Q: The target is an EthD domain-containing protein from Sphingobium: MFKLIGLLKKRGDVDFEYFKDYYENKHAPYASEVLPVGRDYRRNYVKRLRVNGVEVDDAFEYDVVTEMWFDDEAGYEKFAAAMANDEIRRNIISDEEKFLDRSKSVIMIVEECGSK

The starting nanobody, numbered sequentially along its chain, is: QVQLVESGGGPVEAGGSLRLSCAASGRTSSILTMAWFRQAPGKEREFLSVLNLLFGTTSIADSVKGRFTMSRDPAKITVYLQMNGLKPEDTAVYYCAASNVWNYQGGGNSGGYDDWGQGTQVTVSS

Folding the sequences together gives this model.
């Protein structure tokens, strides 16, 4: 299993409900249409911990943890090749800018380990 | 395992130009980020530039902005550092680094890179 993980920050000028609605109903369907997003494409929206009605101060600044699951490196390489197309890449970035703060987001490739 | 090999260093006169390259080999599909650092004798390692291999975006340190440019070969995992207007203060060992993480705000921390080249010496004479 080859995974791409995104720690994504919403734009500061939109609220969380707009952010989630756009991602689920506009961006994710669009990305699934134009990119080989792999076996699975998951968005894990962050719920903030509260203690005694006060939000706990922590360093985690992201609003969603996004996962793309690929069967192997070849699946990921097809995704990367699609992103290398200038038109596709520019359109994806432009759509992300409607709801994401890309400058505060982190992307990573991870090694998944599971329990037996 | 990822191996990084820098090349293109050497002596150069002040005001001259050099182009450094860094070729990655091995398990390169997990690389998202490549960066250039330098270290002058007796100094801390200094961030110069970083490039995202998926989106093609770059960032460059203010200290070299306008003189240094980072780019890549779109066909392979090779990055370049074009250095113009070189000064004696640019004399250093130049290192290439790689990571499986892309972070616009975190690219300058050497601790965020797992793979490093051996370095190439740049010596700028006055």
């Amino acid at each position: 299993m080859f995974k791409l993980i995104g720690l994504l920050k919403k734009r500061g000028d939109v609220d969380f409900e707009y952010f989630k609605d756009y991602y689920e109903n506009k961006h994710a369907p669009y990305a699934s249409e134009v990119l080989p997003v792999g076996r699975d494409y998951r968005r894990n929206y962050v719920k903030r911990l509260r203690v005694n009605g006060v939000e706990v101060d922590d360093a985690f600044e992201y609003d969603v943890v996004t996962e793309m699951w690929f069967d192997d490196e070849a699946g990921y390489e097809k995704f990367a090749a699609a992103m290398a197309n200038d038109e596709i890449r520019r359109n994806i970035i432009s759509d992300e800018e409607k709801f994401l703060d890309r400058s505060k987001s982190v992307i990573m490739i991870v090694e998944e380990c599971g329990s037996k | 395992q990822v191996q990084l090999v820098e090349s293109g260093g050497g002596p150069v006169e002040a005001g001259g130009s050099l182009r450094l390259s860094c070729a990655a080999s091995g398990r390169t599909s997990s690389i998202l980020t490549m960066a250039w650092f330098r270290q002058a004798p007796g100094k801390e390692r200094e961030f110069l530039s970083v490039l995202n291999l998926l989106f093609g975006t770059t960032s460059i340190a203010d200290s070299v902005k306008g003189r240094f440019t980072m780019s890549r070969d779109p066909a392979k995992i090779t990055v370049y550092l074009q250095m113009n207007g070189l000064k004696p203060e640019d004399t250093a060992v130049y290192y290439c680094a790689a990571s499986n993480v892309w972070n616009y705000q975190g690219g300058g921390n050497s601790g965020g890179y797992d793979d490093w080249g051996q370095g190439t010496q740049v010596t700028v004479s006055s």

A: All structures and outcomes here are computed predictions rather than measurements.

Q: The first trial makes the replacements S30L and F55Y. The binder's Ser30, in CDR1, grazes target Phe2 and Ile109, while Phe55, in CDR2, rests against target Met83, Ile93 and Ile107. Does this variant bind better or worse?

A: Better; predicted binding improves, and both replacements carry forward. Leu30 settles against target Phe2. Tyr55 keeps the old ring's contacts, hydrogen-bonds to target Glu96 and makes a backbone hydrogen bond to target Arg89. The added nonpolar surface and the hydroxyl may each help, but their effects cannot be separated.

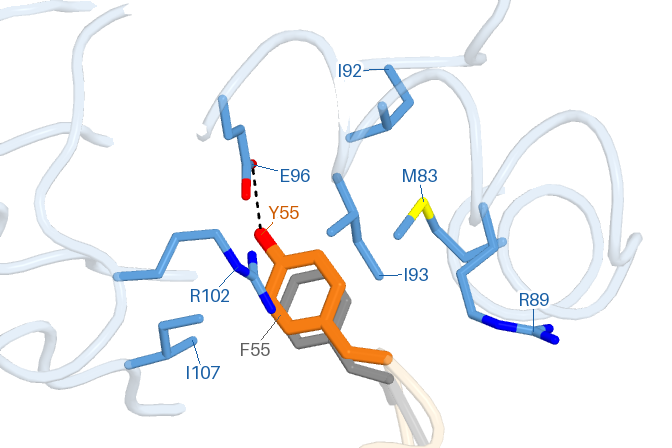
F55Y, with the old side chain gray, the new one orange and target residues blue, including Met83, Arg89, Ile93, Glu96 and Ile107. Dashes in these pictures mark polar contacts in a single prediction; the text follows the consensus of the predictions, so the two can differ.

Q: In CDR3, Trp102 lies against target Ile107, and their backbones share a hydrogen bond. Does W102L hurt or help?

A: It hurts predicted binding, so Trp102 stays. Leucine keeps both interactions, although binder Leu54 loses touch with target Ala80. The larger indole may seat the loops better, but the local contacts do not explain the drop.

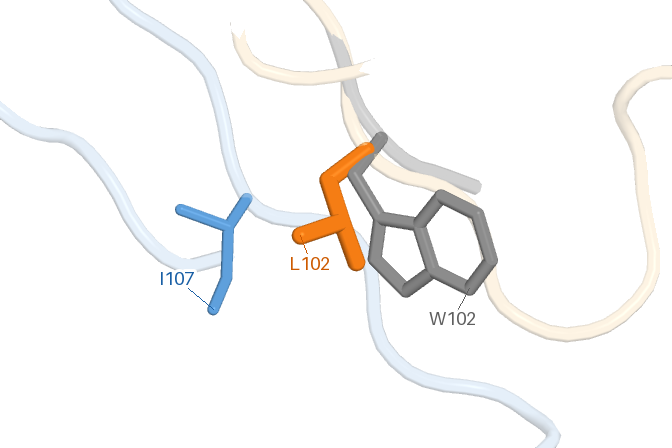
W102L beside target Ile107.

Q: Binder Asn100 hydrogen-bonds to the backbone of target Ile109 through its own backbone and side chain, and Val101 touches target Met108. Is N100M with V101L a neutral change?

A: No, it is predicted to be severely detrimental and is dropped. The nanobody can no longer be placed reliably on the target. Longer side chains may disturb the close backbone pairing, though neither replacement can be blamed alone.

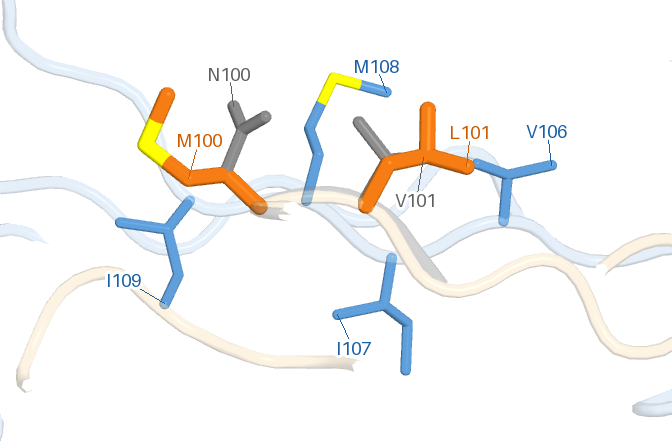
N100M and V101L along target Val106, Ile107, Met108 and Ile109.

Q: Gly56 in CDR2 only brushes target Arg89. Does G56N bind better or worse than the best design so far?

A: Neither; the prediction is about the same, and Gly56 stays. Asparagine leans against Arg89, but contact with that flexible, charged side chain apparently adds little.

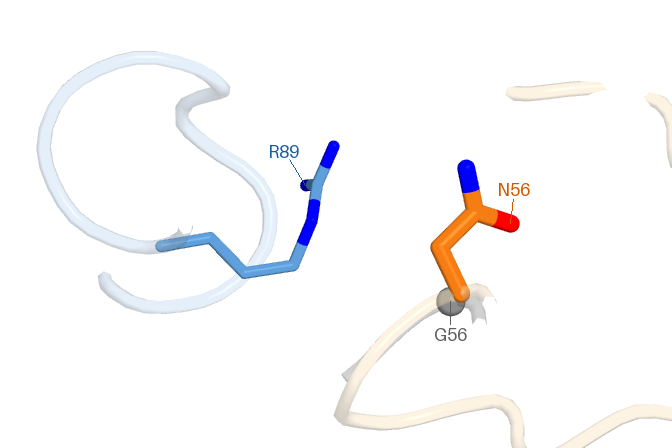
G56N beside target Arg89.

Q: Binder Tyr55 sits among target Met83, Ile93, Glu96 and Ile107, hydrogen-bonding to Glu96 and Arg89. Say whether Y55L hurts or helps.

A: It hurts in the prediction, so tyrosine remains. Leucine retains only the backbone hydrogen bond to Arg89. It probably lacks the reach to cover this hydrophobic patch, and it has no hydroxyl for Glu96.

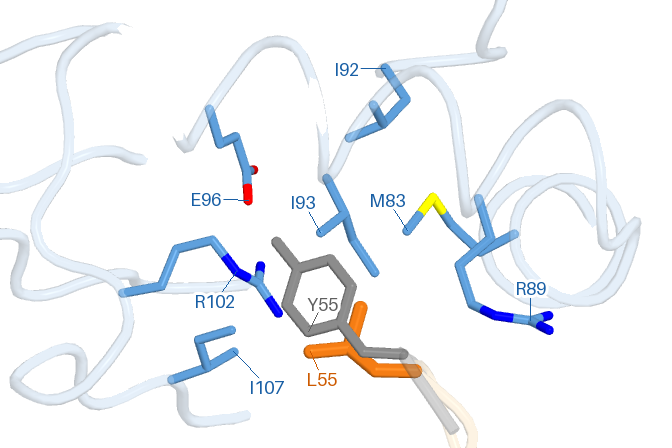
Y55L among target Met83, Arg89, Ile93, Glu96 and Ile107.

Q: Leu54 in CDR2 nestles against Phe79, Ala80 and Met83 on a target helix. Is L54E neutral for binding?

A: No, the predicted loss is large, and Leu54 stays. No dependable binding arrangement emerges. A likely reason is the cost of stripping water from a carboxylate to bury it among nonpolar side chains.

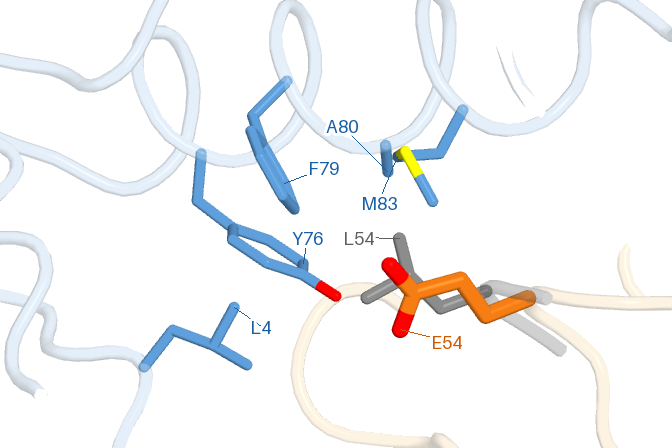
L54E with target Leu4, Tyr76, Phe79, Ala80 and Met83.

Q: Arg27 in CDR1 forms a salt bridge with target Glu73, and binder Asn100 bonds to the backbone of target Ile109. Is binding better or worse with R27Y and N100L?

A: Much worse by prediction, and neither is kept. The modelled complex is too uncertain to show new contacts. Losing the charge pair could matter, as could putting leucine beside the paired backbones.

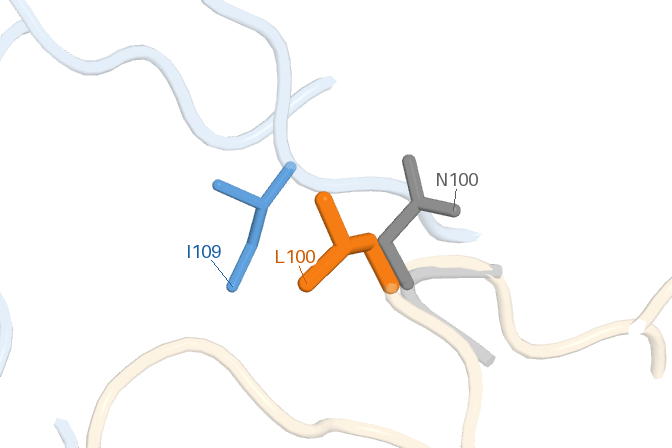
N100L beside target Ile109.

Q: Back at binder Leu54, which touches target Phe79, Ala80 and Met83, does L54F help or hurt?

A: It hurts modelled binding, though less than glutamate does, and leucine stays. The ring keeps Phe79 and Met83 and reaches target Leu4, but loses Ala80. This suggests that the site selects for shape as well as hydrophobicity.

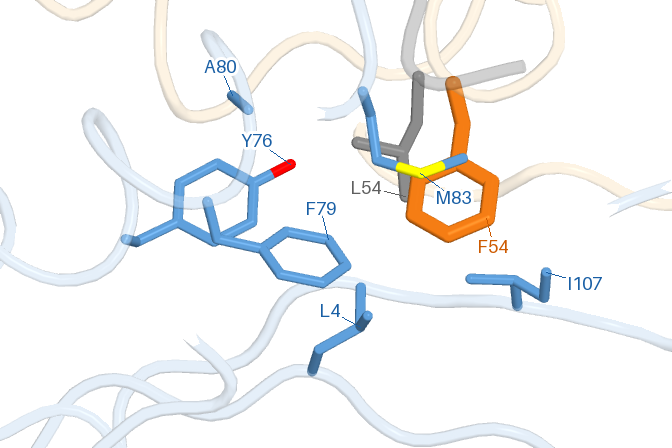
L54F with target Leu4, Tyr76, Phe79, Ala80, Met83 and Ile107.

Q: Binder Arg27 pairs with target Glu73, and Trp102 lies along target Ile107. Is combining R27A and W102L neutral?

A: No, computed binding falls sharply, and both are discarded. Ala27 has no lasting contact with the target, Leu102 keeps the Ile107 interactions, and binder Tyr55 now also presses against target Arg89. Since W102L alone costs less, the lost salt bridge probably adds to the damage.

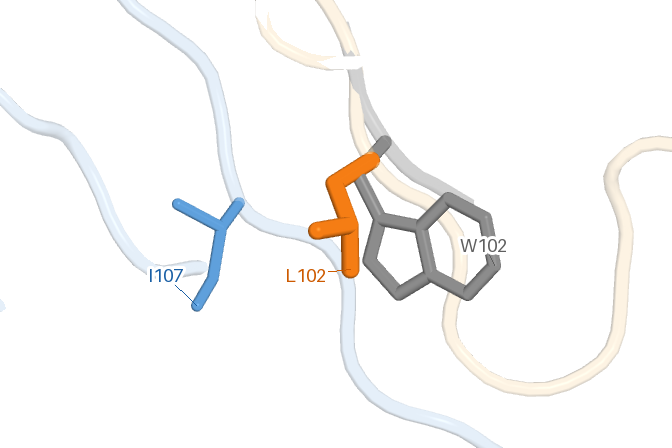
W102L next to target Ile107.

Q: Tyr104 in CDR3 hydrogen-bonds to target Arg102 and touches both it and Ser103, while binder Arg27 bridges to target Glu73. Does R27H with Y104Q bind better or worse than the best design so far?

A: Worse; predicted binding drops, so neither carries forward. His27 hardly reaches Glu73. Gln104 loses Arg102 but touches Ser103 and pairs backbones with target Ser105, and binder Leu54 loses target Ala80. Histidine, shorter and mostly uncharged, is probably a poor substitute for arginine, though either replacement could be responsible.

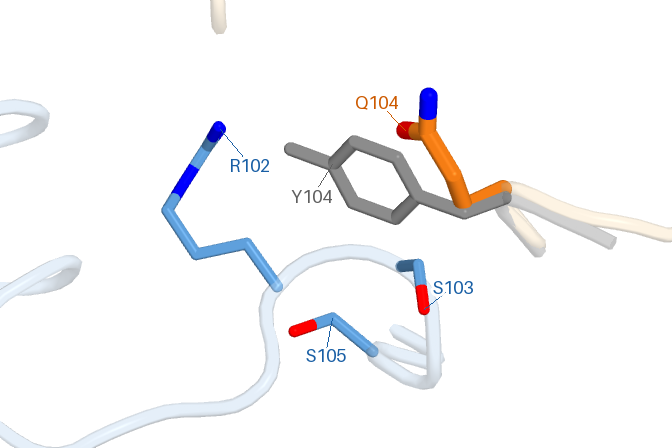
Y104Q with target Arg102, Ser103 and Ser105.

Q: Thr57 in CDR2 makes only glancing contact with target Arg102. Does T57E hurt or help?

A: It helps predicted binding and joins the best design so far. Glu57 forms a salt bridge with Arg102. Unlike at binder position 54, glutamate here finds an opposite charge within reach, which likely explains the gain.

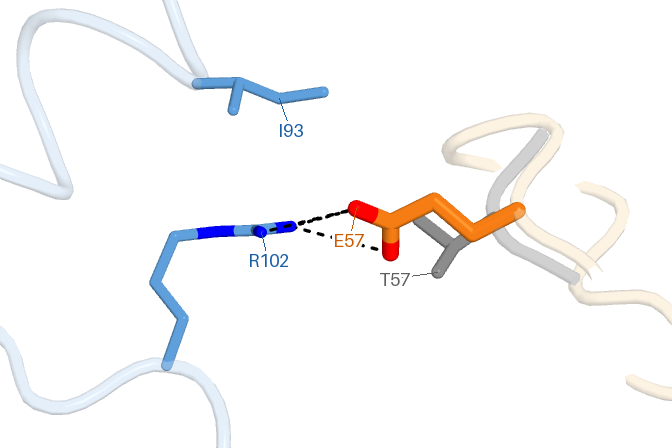
T57E with target Ile93 and Arg102.

Q: Binder Tyr104 now touches target Arg102, Ser103 and Ser105, hydrogen-bonding to Arg102 and pairing backbones with Ser105. Gly112, also in CDR3, has no consistent target contact. Is Y104A with G112L neutral?

A: No, it is predicted to be beneficial, and both are kept. Ala104 holds the backbone bond to Ser105 and rests against target Ser103 and Lys104, while Leu112 finds no regular partner on the target. The ring may be dispensable with binder Glu57 engaging Arg102, but the contacts do not reveal which replacement brings the gain.

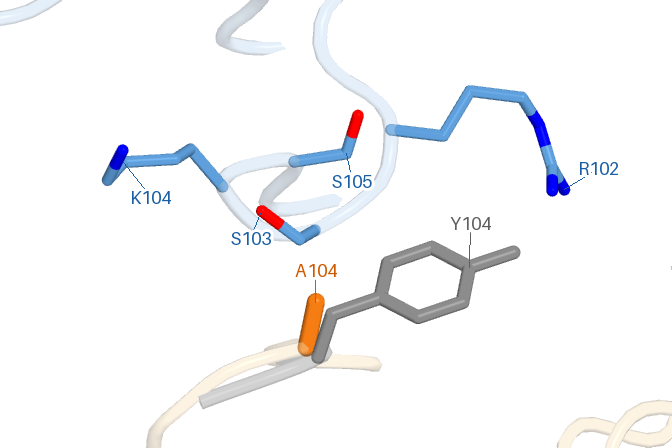
Y104A with target Arg102, Ser103, Lys104 and Ser105.

Q: Binder Asn100 and Trp102 pair backbones with target Ile109 and Ile107, respectively. Does N100P with W102L bind better or worse?

A: Neither; it is predicted to be about the same and is not adopted. Both backbone bonds persist, as proline can still accept one through its carbonyl, but the asparagine's side-chain bond is gone. Binder Leu54 shifts from target Phe79 and Ala80 to Ile107. Proline may stiffen the loop enough to offset a cost from W102L.

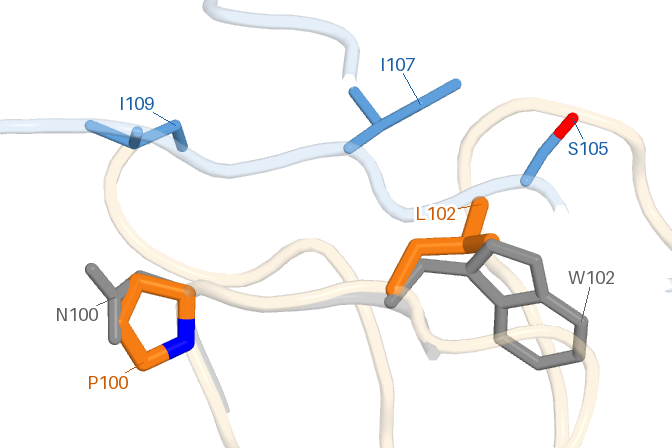
N100P and W102L along target Ser105, Ile107 and Ile109.

Q: With binder Trp102 still against target Ile107, does W102L alone hurt or help the best design so far?

A: It hurts computed binding, and tryptophan stays. The Ile107 interactions survive, but binder Leu54 again trades target Phe79 and Ala80 for Ile107, Ala104 loses target Lys104, and binder Arg72 comes near the similarly charged target Arg89. The nanobody seems to sit differently, and the drop supports the idea that proline compensates in the previous trial.

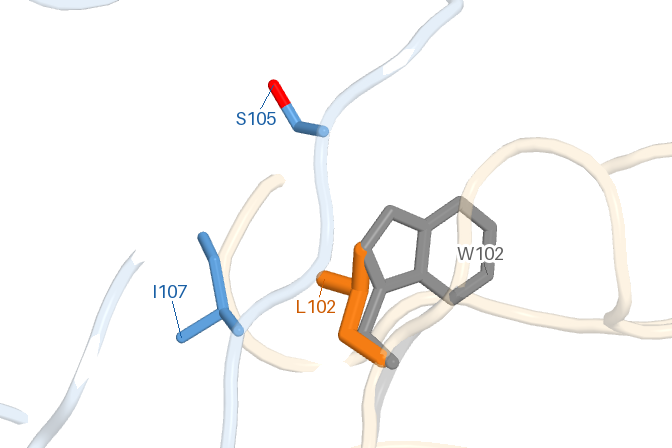
W102L with target Ser105 and Ile107.

Q: Ser99 in CDR3 has no stable contact with the target, whereas Trp102 meets target Ile107. Is S99T with W102L neutral?

A: No, it is expected to be detrimental, and neither is kept. Thr99 gains no firm contact, and Leu102 holds on to Ile107. Binder Leu54 and Ala104 lose target Ala80 and Lys104, respectively, and binder Arg72 again approaches target Arg89. Threonine apparently does not make up for the missing indole.

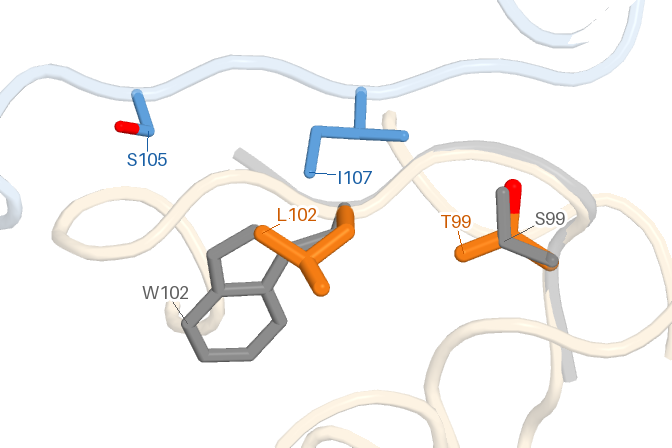
S99T and W102L with target Ser105 and Ile107.

Q: Which design is best overall?

A: The one carrying S30L, F55Y, T57E, Y104A and G112L. It has a confidently modelled interface and is predicted to bind far better than the start: QVQLVESGGGPVEAGGSLRLSCAASGRTSLILTMAWFRQAPGKEREFLSVLNLLYGETSIADSVKGRFTMSRDPAKITVYLQMNGLKPEDTAVYYCAASNVWNAQGGGNSGLYDDWGQGTQVTVSS

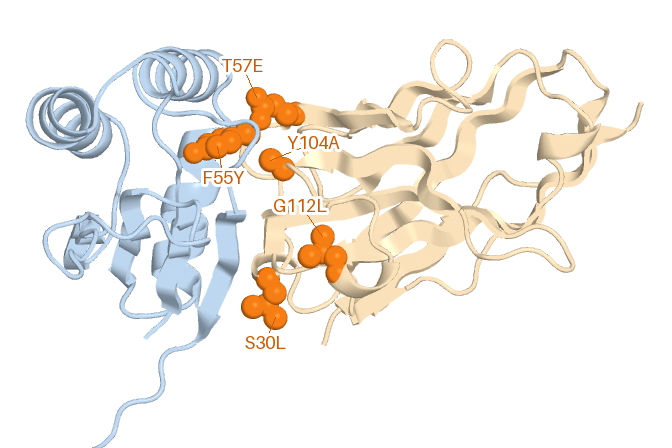
The final complex, with the target pale blue, the binder pale orange and side chains that differ from the start as orange spheres.

Q: What does this target want from a binder?

A: The predictions favor well-fitted hydrophobic contacts supported by charge pairs. In CDR2, that means leucine at 54 against target Phe79, Ala80 and Met83, tyrosine at 55 spanning target Ile93, Ile107 and Glu96, and glutamate at 57 facing target Arg102. In CDR1, they favor arginine at 27 for target Glu73, with nonpolar Leu30 and Leu32 resting on the target's strands.

In CDR3, the favored design pairs its backbone at 100, 102 and 104 with target Ile109, Ile107 and Ser105. Tryptophan is preferred at 102, while alanine suffices at 104, at least alongside Glu57 and Leu112.

The predictions argue against an acid or a phenyl ring at 54, leucine at 55, and leucine at 102 without proline at 100. Removing the charge at 27 and placing larger nonpolar residues at 100 and 101 also look unfavorable, though that evidence comes only from paired replacements.